# A minibinder interface on a Globicatella cupin

This site on a cupin from Globicatella poses a problem of mixed chemistry. Its loops, strands and short helical stretch place hydrophobic side chains beside histidines, charged groups and backbone amides. A binder has to fit that uneven surface while paying for the water it displaces. All structures and binding effects described here are computed predictions, and none is an experimental measurement.

The target sequence is: MAINQDWVQLTDNSKRRIAQILDGSMLVELAFEHPVDENSTIATHKHFHEQITYIKKGTFKFLIIHENGEQEERIVHEGDTLALRSNVEHGCIPLAENSIFMDFFNPIRVDLL

The starting design, a 71-residue minibinder, is: QSQLEALLLIAKVIKEAKTFEEAKARLRALIDSGDIPQSMLDRHGGVEPFFQQSKKDFELVMNNPNAALRH

The two are predicted to dock like this:
């Protein structure tokens, strides 16, 4: 049985696909059609998987909530990367049309399969 | 093709089980049948580390029922 690498619509404005998977790592792509207001509430989540994010296209605002409770907002553009340690709470919103990022996870996000 | 198939079976168990006790029993059955290969257990450092990671995966699913829809 093969893994589904097709785009899956997540919301009216976002879709995700599993781009590649190895024995202990995976690469996921997320695409957003339209920007939202930069002051919009940013929903956050966390997971034990380490994450490296690469901004493939467009612009995002990331909200990162560090373990000491400090909140960091970071505007990231095409070509930028960011690294999130295990269980660091984070979320983002798109600020440009057709914004896309890729997430590298270690270990594999089994919940996304 | 055993590695990817095993990951998909684990994902199915993690998403369907109502408790980790149920999930662990189903994962053990997959180990016993060979559907989860020894090489995957070895990658984790053995069966107990495999179950420890599986418990974290289960808790992630249970604590975030809509988490698959957001990043």

In the starting complex, binder helix 1 contacts the target's N-terminal residues, the region around its D23, and its C-terminal end. Binder helix 4 lies against target H47, F48, P107, V110 and D111, while the binder's tail reaches strand residues R16 and L30 of the target. Each candidate is made from, and compared with, the best design so far, called the parent. Edits always refer to the binder.

## Helices 1 and 4

As a variant of the parent, Q1Y/D57L is predicted to be a far weaker binder. In the parent, binder Q1 only grazes target M1, while binder D57 sits against target F48 and V110. Leucine might seem a natural partner for those hydrophobic residues, but the candidate has no reliable binding pose, so neither edit can be assigned the loss.

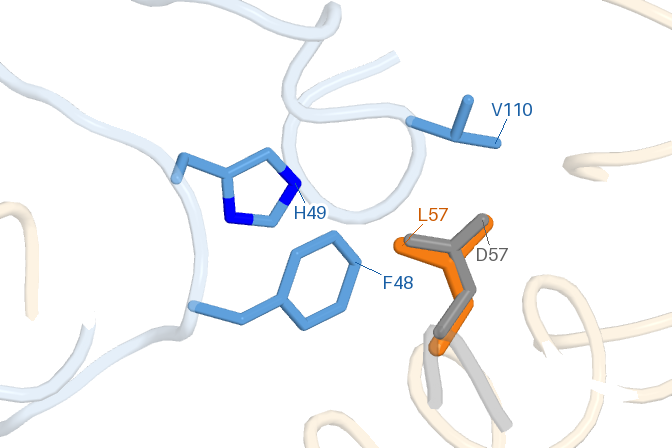
D57L is shown with the old side chain in gray, the new one in orange, and target F48, H49 and V110 in blue. The close-ups each come from a single predicted structure, whose polar contacts are dashed; some don't hold up in repeat predictions, and the text doesn't count them.

With the parent as the baseline, Q3N/D57W sharply lowers predicted affinity. Asparagine shortens the side chain that meets target D23, and tryptophan adds a large ring at the position facing target F48 and V110. Crowding is a plausible cause, though the modelled complex is too uncertain to show it.

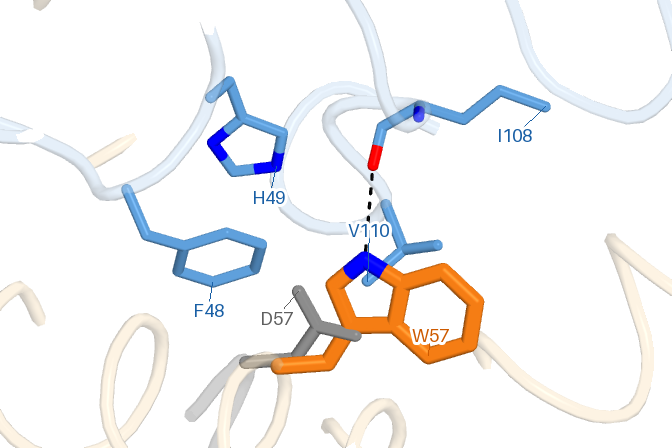
D57W is shown with target F48, H49, I108 and V110.

The likely effect of Q3M/Q53M is that binding gets much weaker. The parent's Q3 touches target D23, and its Q53 rests against target F48 and P107. Methionine has roughly glutamine's reach without its polar amide, so polarity may matter at one or both positions. No dependable pose emerges to test that idea.

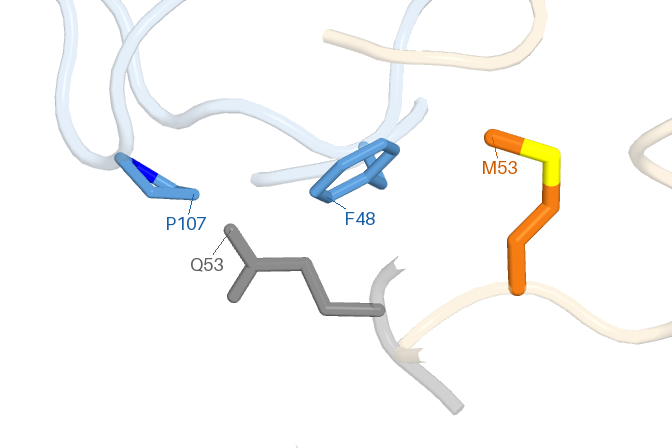
Q53M is overlaid on the parent's pose beside target F48 and P107.

For the Q3R/Q52E candidate, we'd expect binding to be on par with the parent's. Binder R3 keeps the contact with target D23 and adds a salt bridge to it, while position 52 makes no steady target contact before or after. Binder E5 also picks up target M1. An exposed salt bridge competes with water, which may explain the lack of benefit. The parent stays.

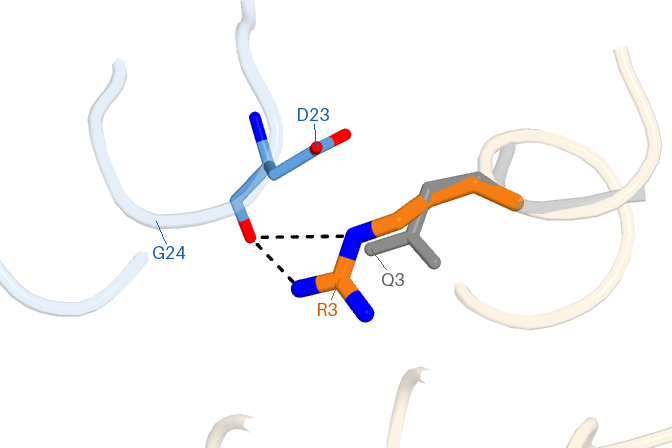
Q3R is shown with target D23 and G24.

When it comes to L4I/D57M, predicted binding gets much worse. The parent's L4 nestles against target I3 and I21, and isoleucine moves its branch point closer to the helix backbone. Methionine offers target F48 and V110 a flexible partner, yet the binder cannot be placed with confidence. Every hydrophobic replacement of binder D57 so far accompanies a large loss, although each comes with a second edit.

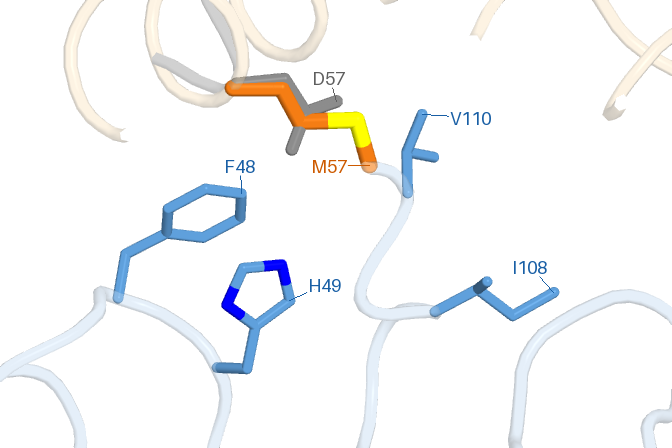
D57M is overlaid on the parent's pose among target F48, H49, I108 and V110.

## The target's C-terminal end and neighboring loops

If A11R/R43M is made, the binder is expected to bind far worse. Binder A11 touches target L113; arginine keeps that contact, reaches target V110 and hydrogen-bonds to the L113 backbone. Meanwhile, binder K15 loses its own bond to that backbone, so the arginine may displace a useful interaction. Binder M43 still touches target D23 but lacks a complementary charge, which could also contribute.

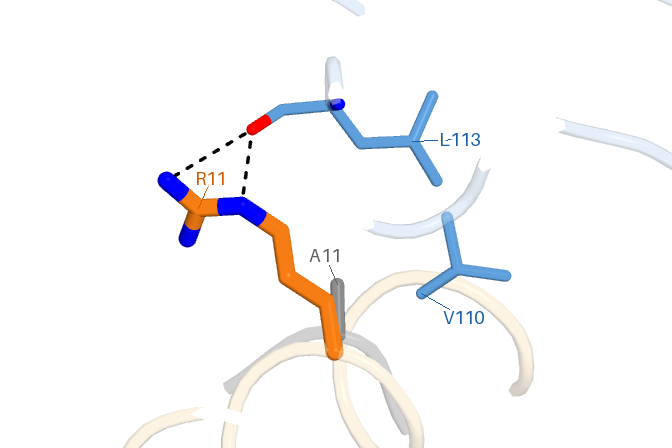
A11R is shown with target V110 and L113.

The L7M/K56W variant of the parent is a weaker binder in the prediction. Binder position 7 still meets target I108, and position 56 still meets target F48. Neither the more flexible methionine nor the bulkier tryptophan gains a partner, and the contacts do not explain the decline.

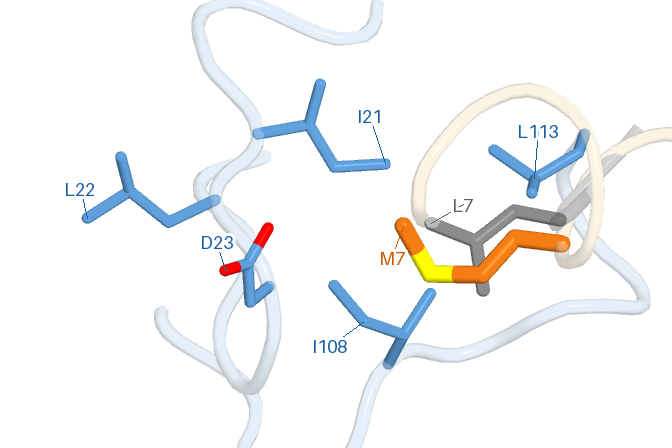
L7M is shown with target I21, L22, D23, I108 and L113.

Relative to the parent, I10V/R43Y keeps computed affinity about at baseline. Binder position 10 has no lasting target contact in either form. Binder Y43 retains the contact with target D23 and extends to target G24, suggesting that a positive charge is dispensable here. Neither edit is carried forward.

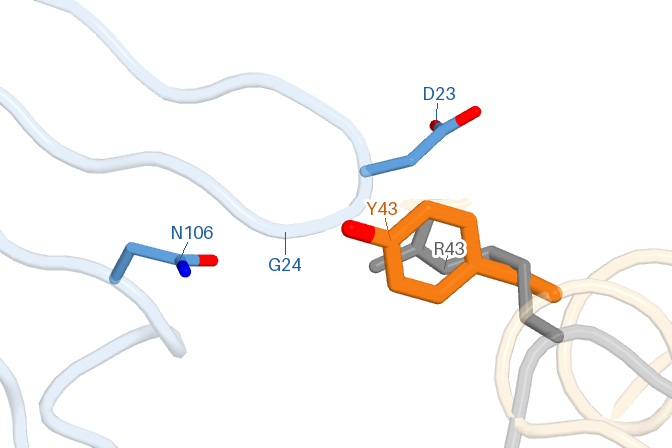
R43Y is shown with target D23, G24 and N106.

The predicted effect of L60R is much weaker binding. The parent's L60 lies against target H47 and D111, and arginine might be expected to pair with that aspartate. Instead, the candidate has no convincing pose. This single edit accounts for the loss, perhaps because the site cannot accommodate so long a charged side chain.

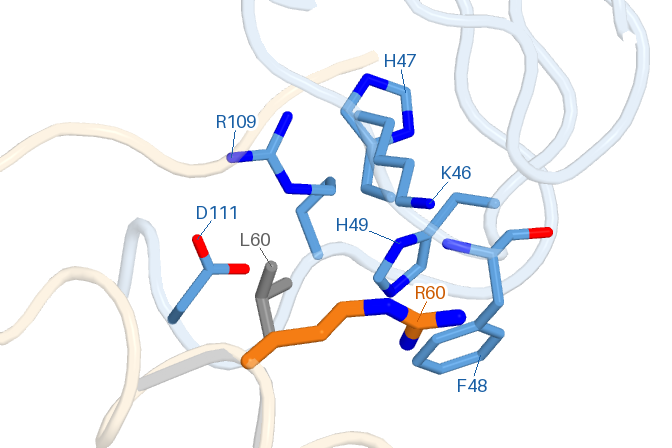
L60R is overlaid on the parent's pose near target K46, H47, F48, H49, R109 and D111.

For K15Y/Q53L, we'd expect binding to be far weaker than the parent's. Binder K15 donates hydrogen bonds to the backbone of target D111 and L113, a role that a rigid tyrosine would probably struggle to fill. Leucine also removes the binder's amide beside target F48 and P107. Without a trustworthy pose, either change remains suspect.

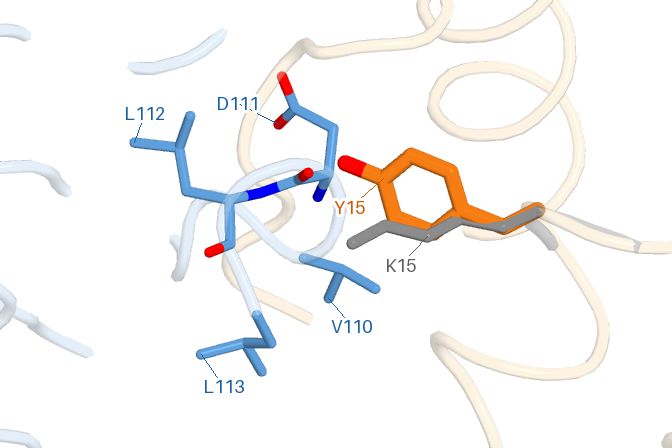
K15Y is overlaid on the parent's pose beside target V110, D111, L112 and L113.

As for L7H, modelled binding stays about where it is. Histidine preserves leucine's contact with target I108 and adds a hydrogen bond to the backbone of target D23. That bond may only repay the cost of taking a polar ring out of water. The parent keeps L7.

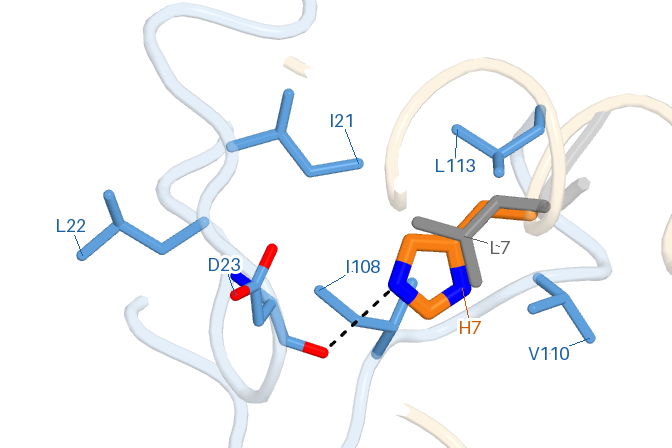
L7H is shown with target I21, D23, I108 and their neighbors.

## The binder's tail and the contacts around target V110

If Q53L/H71Y is made, the prediction is that the binder binds much less well. The parent's Q53 meets target F48 and P107, and its terminal H71 touches target L30. The candidate's placement is unresolved. Q53L now appears in two large losses, which casts suspicion on it and leaves the effect of tyrosine at binder position 71 unknown.

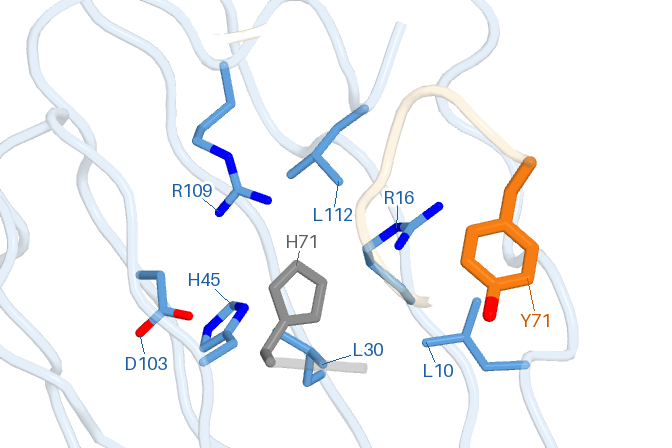
H71Y is overlaid on the parent's pose near target L10, R16, L30 and H45.

As a variant of the parent, Q3K/K15W is a much weaker predicted binder. Lysine could complement target D23, but tryptophan removes the amine that bonds to the backbone of target D111 and L113. No reliable pose is available. Since arginine is tolerated at binder position 3, losing K15 is the likelier cause, though the pair does not isolate it.

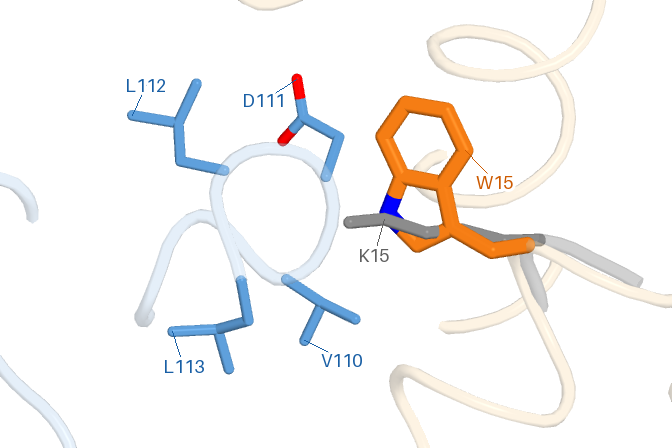
K15W is shown with target V110, D111, L112 and L113.

With the parent as the baseline, H71F raises predicted affinity. Where histidine touches only target L30, phenylalanine reaches target L10, S14, L30 and F32. These strand residues form a largely hydrophobic surface, which plausibly suits a nonpolar ring better than an imidazole. The gain belongs to this edit alone, and the candidate becomes the parent.

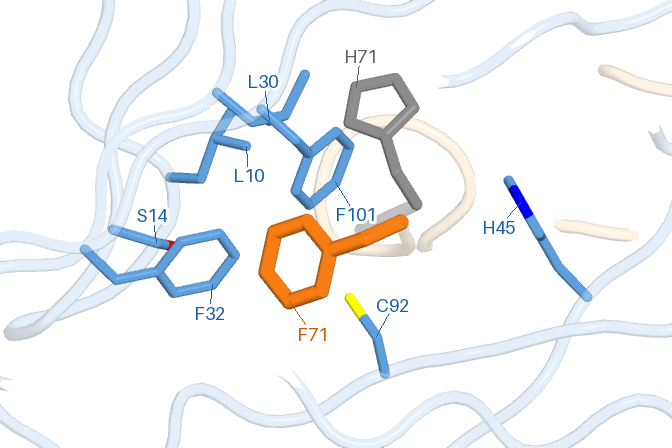
H71F is shown with target L10, S14, L30, F32, H45, C92 and F101.

The likely effect of D57Q/L60H is that binding gets stronger. In the current parent, D57 touches target F48 and V110 and hydrogen-bonds to target H49. Glutamine keeps all of this and adds hydrogen bonds to the backbone of target I108 and V110. It is longer than aspartate and can donate as well as accept, a combination that the earlier leucine, tryptophan and methionine lack. Binder H60 retains leucine's contacts with target H47 and D111 and adds F48 and H49, so a compact ring may fit where arginine does not.

Elsewhere, binder L7, I14 and M40 gain contacts with target I21, V110 and D23, respectively. Binder L4 loses target I21, binder A11 loses target V110, and binder K15 gives up its bond to the target D111 backbone. The credit cannot be divided between the edits, and both join H71F in the new parent.

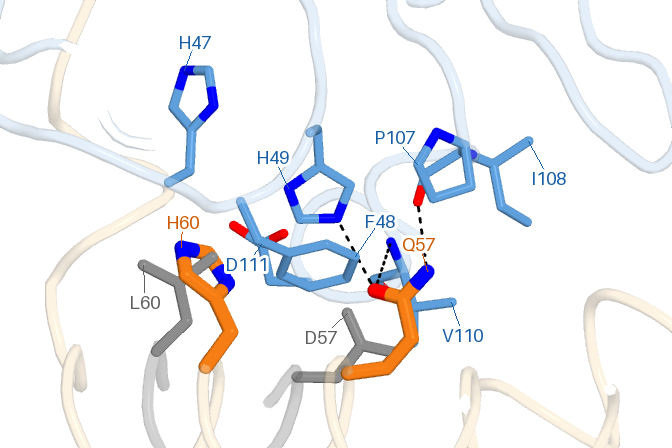
D57Q/L60H is shown with target H47, F48, H49, P107, I108, V110 and D111.

## Contacts at target D23, R16 and F48

For R43V, we'd expect binding to be about level with the parent's. Valine gives up the salt bridge that this parent's R43 makes with target D23, but still touches that residue. As the earlier tyrosine also suggests, the charge pair seems to contribute little. The parent retains arginine.

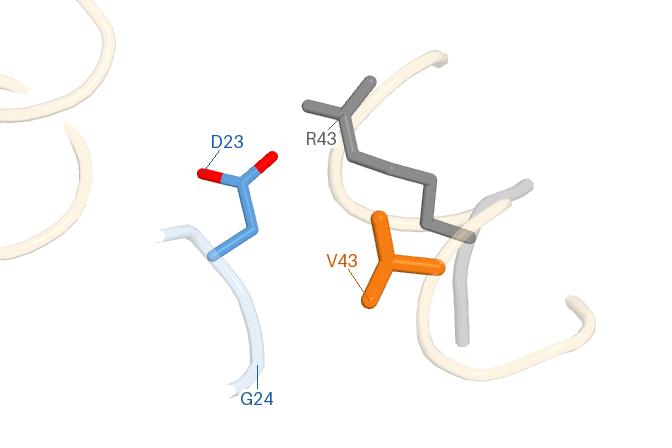
R43V is shown with target D23 and G24.

When it comes to Q3H/A68P, predicted binding gets better. Binder H3 touches and hydrogen-bonds to target D23, as Q3 does in the parent, and binder P68 keeps the backbone hydrogen bond to target R16. Binder E5 and M40 lose their respective contacts with target M1 and D23. These contacts do not explain the gain. Proline may stiffen the tail in its bound shape, but its effect is not isolated. Both edits pass into the new parent.

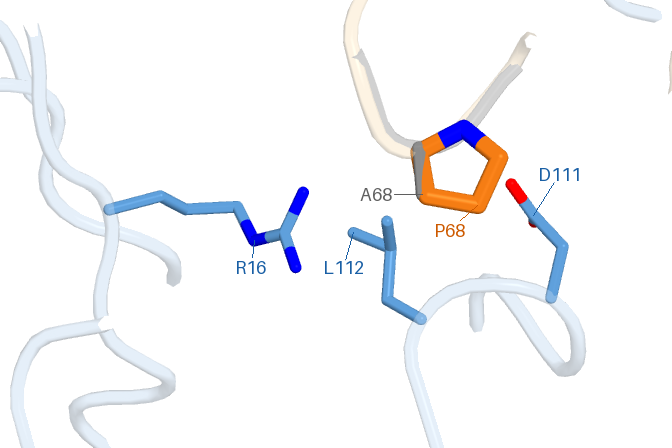
A68P is shown with target R16, D111 and L112.

If K56R is made, the binder is predicted to bind about equally well. Arginine rests against target F48 as lysine does, preserving a long, positively charged side chain. Binder Q57 loses its bond to the target V110 backbone, and the backbone of binder A67 loses its bond to target R109, without an evident cost. The edit is not kept.

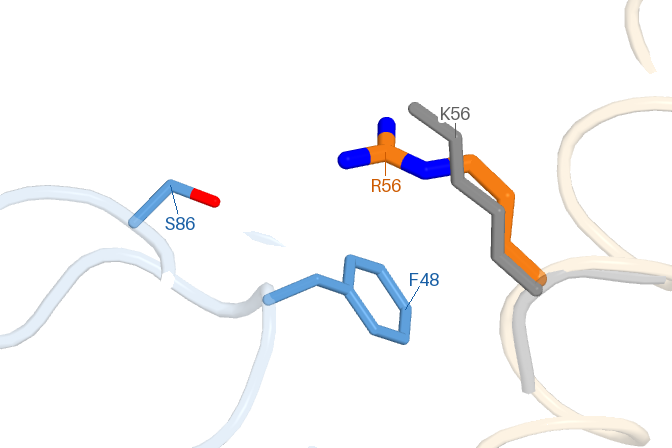
K56R is shown with target F48 and S86.

## The whole interface

The best design overall carries Q3H/D57Q/L60H/A68P/H71F. It is predicted to bind far better than the starting design, and its interface is modelled with confidence.

Its sequence is: QSHLEALLLIAKVIKEAKTFEEAKARLRALIDSGDIPQSMLDRHGGVEPFFQQSKKQFEHVMNNPNAPLRF

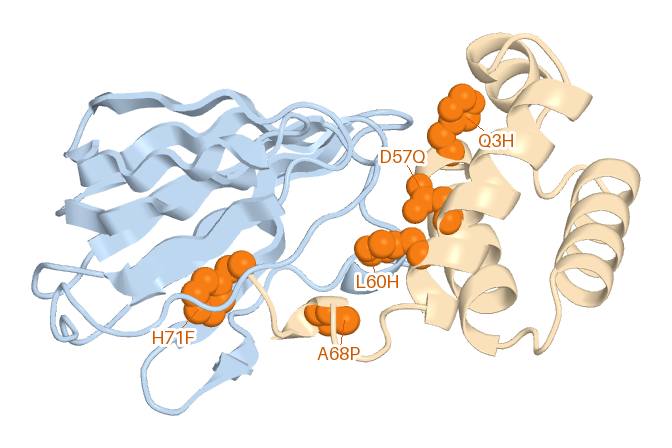
The final complex is shown with the target in pale blue, the binder in pale orange, and the side chains that differ from the start as orange spheres.

The predictions favor a nonpolar aromatic ring at binder position 71, where the final phenylalanine meets target L30, F32 and C92. This is the only gain traced to a single edit. On helix 4, they favor glutamine at 57 together with histidine at 60, pairing an amide that bonds to target H49 and the I108 and V110 backbone with a ring that lies along target H47 to H49. Binder H3 and P68 are likewise favored as a pair, engaging target D23 and R16.

The predictions also support keeping hydrophobic contacts along binder helix 1, a small residue at 11, lysine at 15 for the target's terminal backbone, and glutamine at 53, although the evidence comes from paired edits. There is more latitude at binder position 7, which accepts histidine, at 43, which accepts valine or tyrosine, and at 56, which accepts arginine.

The clearest thing to avoid is arginine at binder position 60. Hydrophobic replacements at 53 or 57, aromatics at 15, and the A11R/R43M and L7M/K56W pairs all accompany predicted losses, while salt bridges to target D23 show no clear benefit. Overall, the predictions favor nonpolar packing against the target's strands and well-placed hydrogen bonds along its C-terminal backbone.